Biochemist: The surface our minibinder covers takes in a helix, a proline-rich loop and a neighbouring strand of an ABM domain-containing protein from Streptomycetaceae.

The target sequence is: MAIFMHASLPGVTTAQYDALNAELQALPGDTYAGCLTHVCVPSASGLEVFDLWESQQAMDDFFARMMPVAERQNMTPSGEPPTVSEVHHHWMAGG

The starting binder is: SNEARAARRTRLFIEYKRLSVPKSRTARAIAESTDEDERRELEELYEEYVRELREIWAEIVSL

Folding the sequences together gives this model.
């Protein structure tokens, strides 16, 4: 079952987000396995992140790898709780 | 210690994501419901999940 996640990252800058992604991409293996779409948009208060995952397991595996990296970069949870939803339908236009 | 807090935070995130699934399934059941009494009961269950998730999140943020 595909999963859609929305998280707010208050006070996080695009430079911090880019630094986090750079470290995640340097990890061994396929850190983003099962991610179908990832979108990050700036907001007045920080960043908003939206993920579409193939499964709950794929999302959980990513979070287990991402959490220690984010903590080393002093990115600790704050603000509103994230939402995680099972997807009824998703569609992406082909190329 | 920083390590103990990080480990606690990680365990709480796992529980948060695990509890989010039945919340999401409850929302689907509400959207499919055609019976007002059933929908009301489902809405109460949904709000119980929301309260539990907010408690977990409050602890995550406090670490």
């Amino acid at each position: 079952m595909a999963i859609f996640m929305h998280a707010s990252l208050p006070g996080v800058t695009t430079a911090q987000y880019d630094a986090l992604n750079a470290e995640l991409q340097a990890l061994p293996g396929d850190t983003y396995a099962g991610c179908l779409t990832h979108v990050c948009v700036p907001s007045a208060s920080g960043l908003e992140v939206f993920d579409l995952w193939e499964s709950q397991q794929a999302m959980d595996d990513f979070f287990a790898r991402m959490m220690p990296v984010a903590e080393r970069q002093n990115m600790t949870p704050s603000g509103e709780p994230p939402t995680v939803s099972e997807v009824h339908h998703h569609w992406m236009a082909g190329g | 210690s920083n390590e103990a807090r990080a480990a606690r935070r990680t365990r709480l995130f796992i529980e948060y994501k695990r509890l989010s699934v039945p919340k999401s399934r409850t929302a689907r059941a509400i959207a499919e419901s055609t019976d007002e009494d059933e929908r009301r009961e489902l809405e109460e269950l949904y709000e119980e999940y929301v309260r539990e998730l907010r408690e977990i999140w409050a602890e995550i943020v406090s670490l």

How do they meet?

Structural biologist: The structures and binding outcomes here are all computed predictions, not measurements. The binder's first helix runs across that surface, with R9, F13 and K17 against the target's helix, Y16 on the loop, and S20, S24 and R25 along the strand. From the binder's second helix, W57, I60 and V61 also reach the loop.

Biochemist: The first trial is W57->F. Up, down or flat: what happens to predicted binding?

Structural biologist: Down, by a lot. The binder's W57 lies against the target's P77, S78, E80, P81 and P82 and hydrogen-bonds to the backbone of G79. With phenylalanine, no reliable bound arrangement emerges. Its ring is smaller and lacks the indole NH, and either loss could matter.

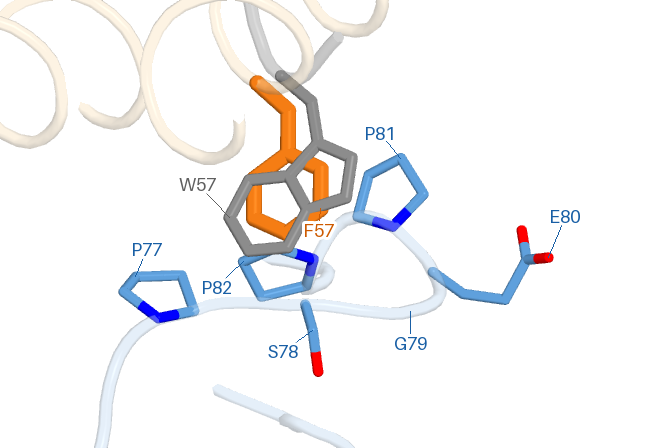
W57->F beside the target's P77 to P82, with the old side chain gray, the new one orange and target residues blue. Dashes in these pictures mark polar contacts in a single prediction; the text follows the consensus of the predictions, so the two can differ.

Biochemist: If we swap in R18->K, is the binder expected to hold on any differently?

Structural biologist: Not really; about the same as before. Neither side chain at this first-helix position keeps a steady target contact. New packing appears elsewhere, including binder F13 on target F63, but the starting design remains the current lead.

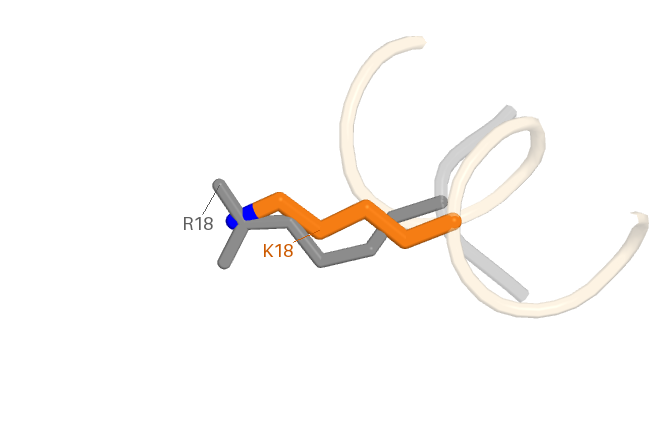
R18->K, with no target residue near enough to be drawn.

Biochemist: Is V21->N something I'd regret ordering?

Structural biologist: Probably; predicted binding gets worse. The binder's V21, in the first helix, grazes the target's Q56 and E86, while asparagine only brushes Q56. Packing on target E86 also passes from binder R25 to S24. A polar amide may be poorly suited to a spot where it gains no hydrogen bond with the target.

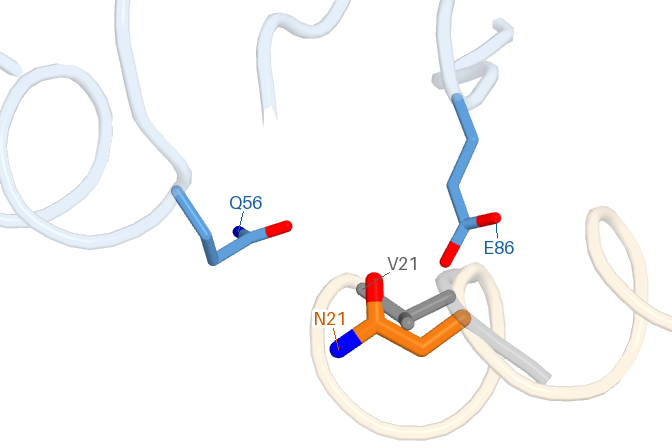
V21->N near the target's Q56 and E86.

Biochemist: Up, down or flat for W57->N?

Structural biologist: Predicted binding is sharply down, and the binder can't be placed with confidence. Asparagine can donate a hydrogen bond, as tryptophan does to target G79, but it probably lacks the reach and the broad face to cover the loop's prolines.

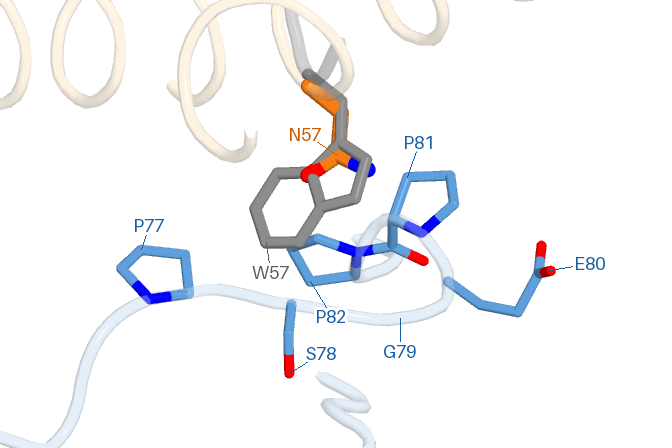
W57->N laid onto the earlier design's pose, beside the target's P77 to P82.

Biochemist: With W57->V, does the hold change?

Structural biologist: Yes, it is predicted to lose much of its hold. Again, tryptophan's contacts with the loop give way to an uncertain placement. Valine is hydrophobic but short, which suggests that hydrophobicity alone is insufficient here.

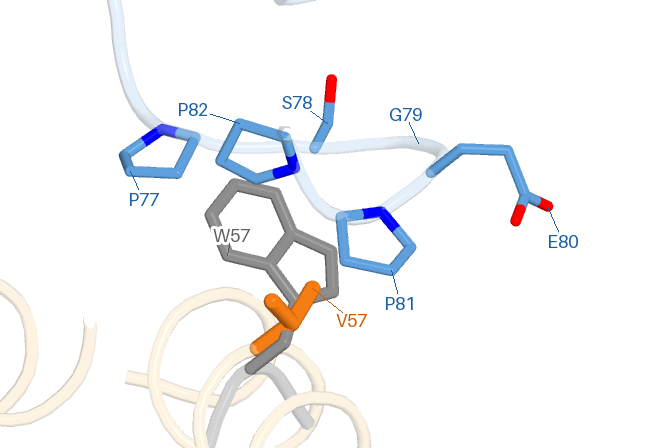
W57->V superimposed on the earlier design's pose, with the target's P77 to P82.

Biochemist: Would I regret ordering R28->V?

Structural biologist: Not really; modelled binding is about unchanged. This first-helix arginine hydrogen-bonds to the target's H88, whereas valine has no lasting contact. Binder S24 also loses its strand contacts, while binder R5 gains a salt bridge to target E71. Those shifts may offset each other, and the edit isn't kept.

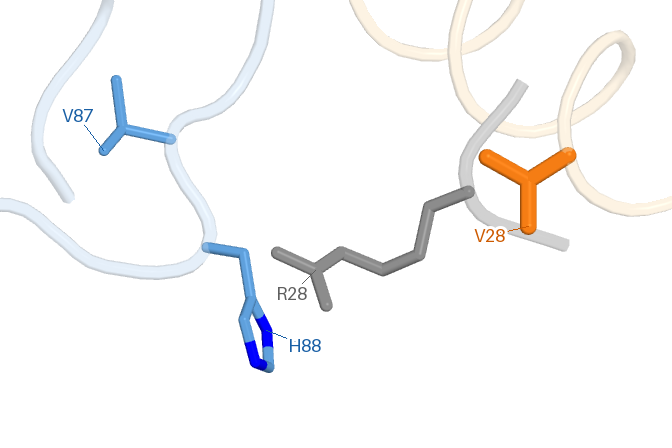
R28->V near the target's V87 and H88.

Biochemist: Does F13->M + V21->L send predicted binding up, down or nowhere?

Structural biologist: Up, and this becomes the current lead. The binder's F13 rests on the target's M67 and P77, while methionine reaches F63. Binder L21 settles against target Q56, which valine only grazes, and binder R9 picks up target T76. A flexible methionine and a longer leucine may fit the surface more closely, but since they arrive together, neither can take the credit alone.

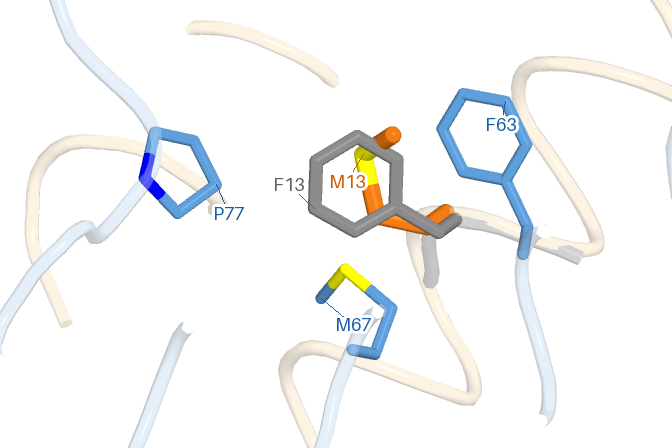
F13->M among the target's F63, M67 and P77.

Biochemist: If we add S24->N, does it hold on any differently?

Structural biologist: Yes, it is predicted to hold on better, so the edit joins the current lead. The binder's S24 touches the target's S85 and hydrogen-bonds to the backbone of E86. Asparagine bonds to the backbone of target V84 instead, and its longer amide plausibly suits the strand's exposed backbone groups. Other contacts shift too: binder T10 and M13 gain target M67, while binder Y16 loses its hydrogen bond to target P82. The benefit may therefore not be purely local.

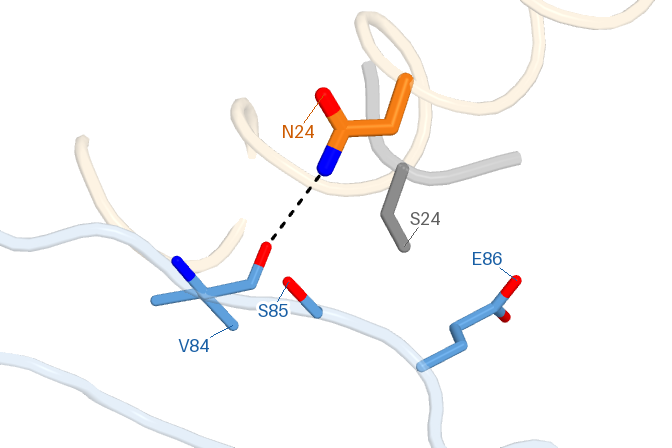
S24->N beside the target's V84, S85 and E86.

Biochemist: Is I14->H an order I'd regret?

Structural biologist: Probably; predicted binding gets far worse. The binder's I14, on the first helix, sits against D60 and A64 of the target's helix. With histidine, no dependable complex emerges. A rigid, polar ring may fit badly where an aliphatic side chain nestles against alanine.

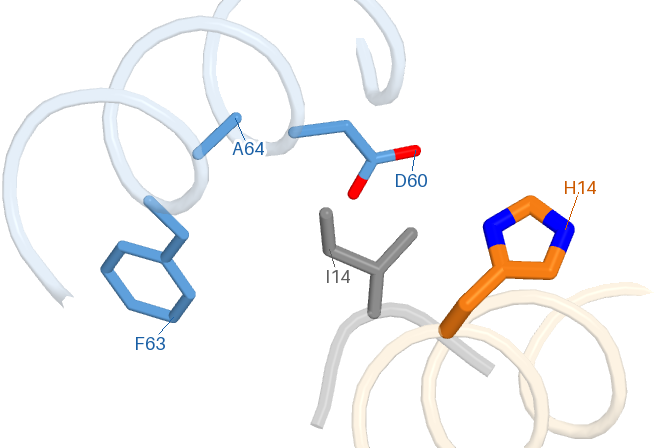
I14->H near the target's D60, F63 and A64.

Biochemist: And Y16->V: up, down or flat?

Structural biologist: Far down, in the prediction. The binder's Y16 covers the target's P81 and P82, but valine reaches only P82. Binder M13 and L21 also lose target F63 and V84 respectively, and new strand contacts from binder S20 don't compensate. Aromatic rings stack well on prolines, which is probably what valine gives up.

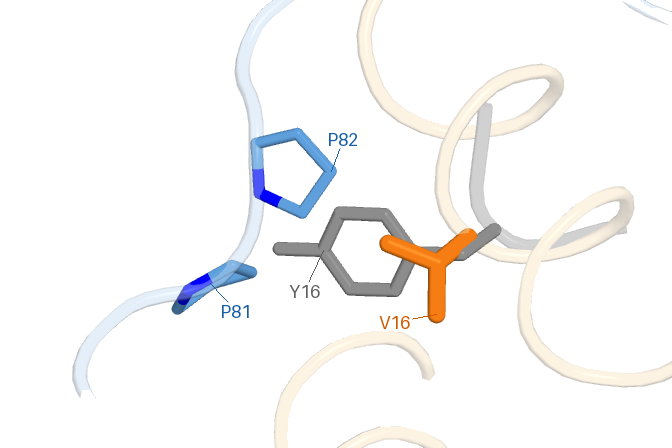
Y16->V beside the target's P81 and P82.

Biochemist: Does swapping in K17->I alter the hold?

Structural biologist: Not really; the prediction is much as before. In the current lead, K17 lies against the target's M59, F63 and V84, without the salt bridge to D60 seen at the start. Isoleucine keeps that packing, touches target D60 and adds a backbone hydrogen bond to target Q56. The extra contacts bring no clear gain, so lysine stays.

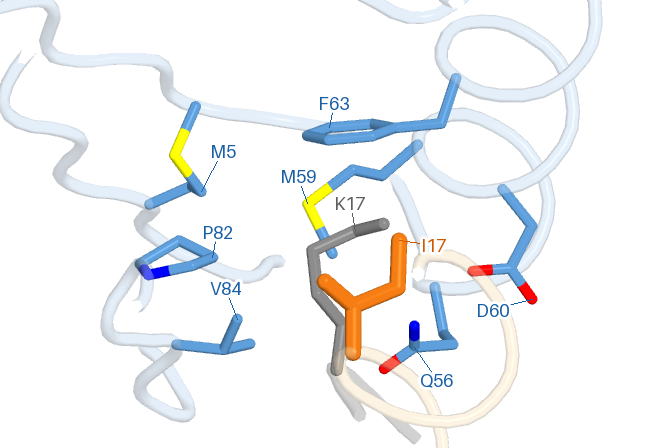
K17->I with target residues including Q56, M59, D60, F63 and V84.

Biochemist: Would I regret ordering Y16->A + W57->V?

Structural biologist: Probably; computed binding is far worse, with no trustworthy placement. The edits remove both aromatic side chains that cover the target's P81 and P82. W57->V is already very damaging alone in the starting design, so this trial can't tell us the alanine's share.

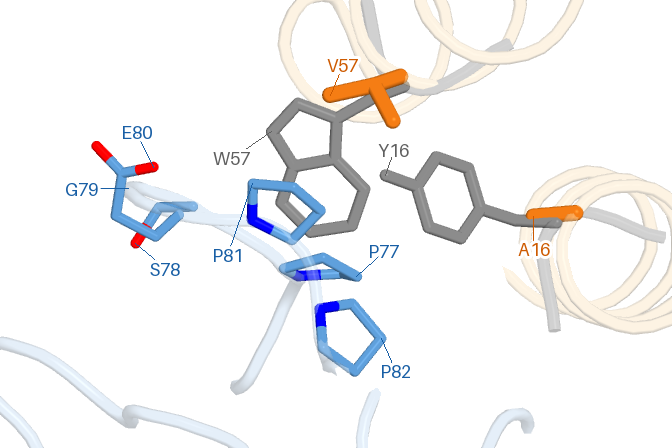
Y16->A + W57->V laid onto the earlier design's pose, beside the target's P77 to P82.

Biochemist: Up, down or flat with K17->L?

Structural biologist: Predicted binding is up, and the edit enters the current lead. Leucine keeps lysine's packing on the target's M59 and F63, drops V84 and adds a backbone hydrogen bond to Q56. Further along, binder S20 regains target V84, and binder R28 forms a salt bridge with target E86. Isoleucine's flat result argues against hydrophobicity as the whole reason. Leucine's shape or its greater preference for helices may matter, though the contacts don't settle that.

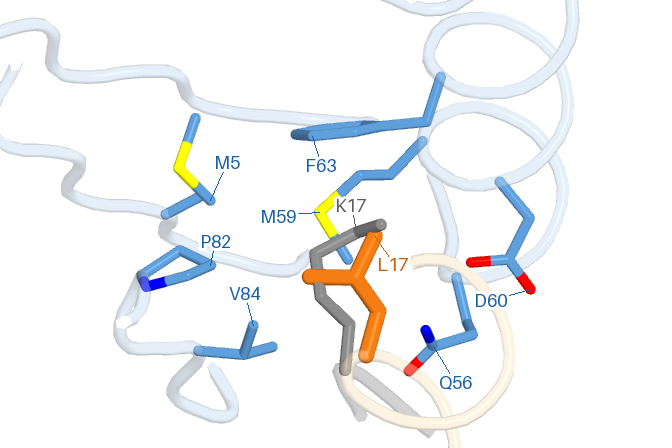
K17->L with target residues including Q56, M59, F63 and V84.

Biochemist: If we put in D37->E, is the hold any different?

Structural biologist: Not really; it is predicted to stay about the same. This second-helix position makes no steady target contact with either residue, and the charge is conserved. The current lead stands.

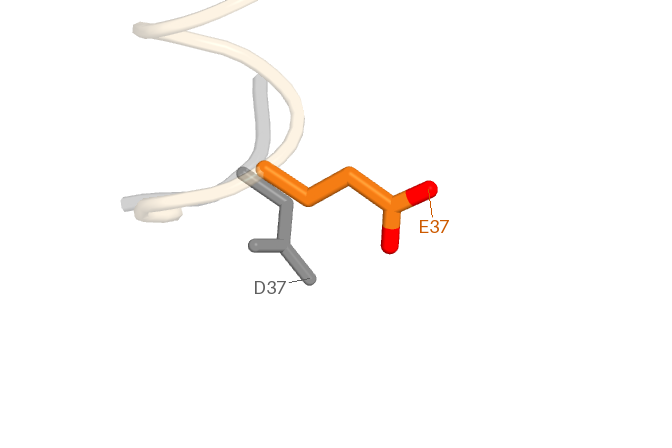
D37->E, with no target residue close enough to show.

Biochemist: Is R9->V something I'd regret, binding-wise?

Structural biologist: Probably; predicted binding gets worse. The binder's R9 lies along the target's M67, T76 and P77 and forms a salt bridge with E71. Valine keeps only P77, and the bridge from binder R28 to target E86 disappears too. Arginine seems to supply both reach and charge, though this edit can't separate them.

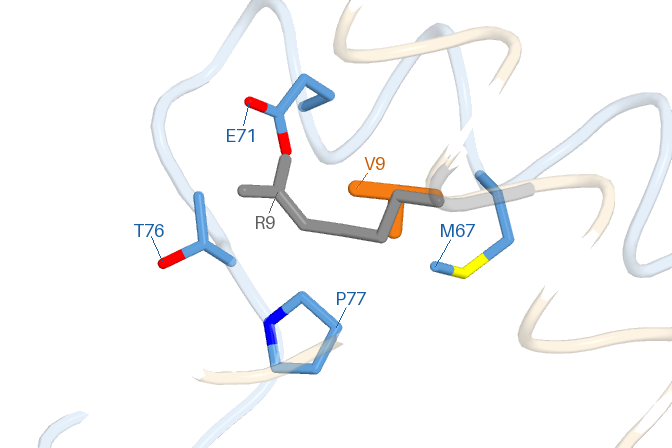
R9->V among the target's M67, E71, T76 and P77.

Biochemist: Up, down or flat for R18->G + R25->H?

Structural biologist: Flat, as predicted binding goes, so neither edit is kept. In the current lead, R18 forms a salt bridge with target D60, and binder R25 forms one with target E86. Glycine merely skims target Q56, and histidine has no stable contact. These bridges may contribute little, as is common where water competes for the charges.

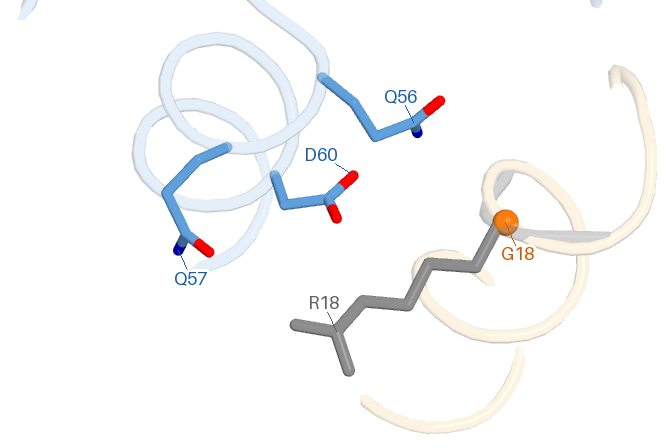
R18->G near the target's Q56, Q57 and D60.

Biochemist: Which design comes out best overall?

Structural biologist: The one carrying F13->M + K17->L + V21->L + S24->N. It is predicted to bind far better than the start, and its interface is modelled with confidence.

Its sequence is: SNEARAARRTRLMIEYLRLSLPKNRTARAIAESTDEDERRELEELYEEYVRELREIWAEIVSL

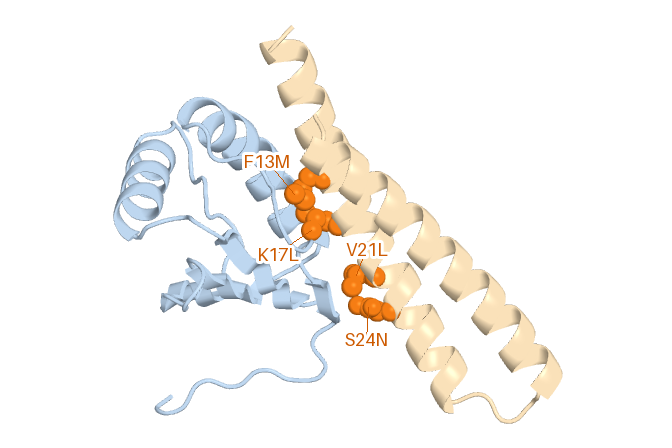
The whole final complex, with the target pale blue, the binder pale orange and side chains that differ from the start as orange spheres.

Biochemist: So what does this target want from a binder?

Structural biologist: The predictions favor aromatic cover for the target's proline-rich loop: binder Y16 on target P81, and binder W57 across the loop, hydrogen-bonded to its backbone. Against the target's helix, they favor a long, positive arginine at binder position 9, isoleucine at 14 and leucine at 17. Methionine at 13 and leucine at 21 are supported as a pair, ending up on the target's helix and strands respectively. At 24, they favor asparagine bonding to the backbone of target V84.

They argue against shrinking binder positions 9, 16 or 57, and against histidine at 14 or asparagine at 21. Binder positions 18, 25, 28 and 37 tolerate the replacements tried, so they look like the places with the most freedom.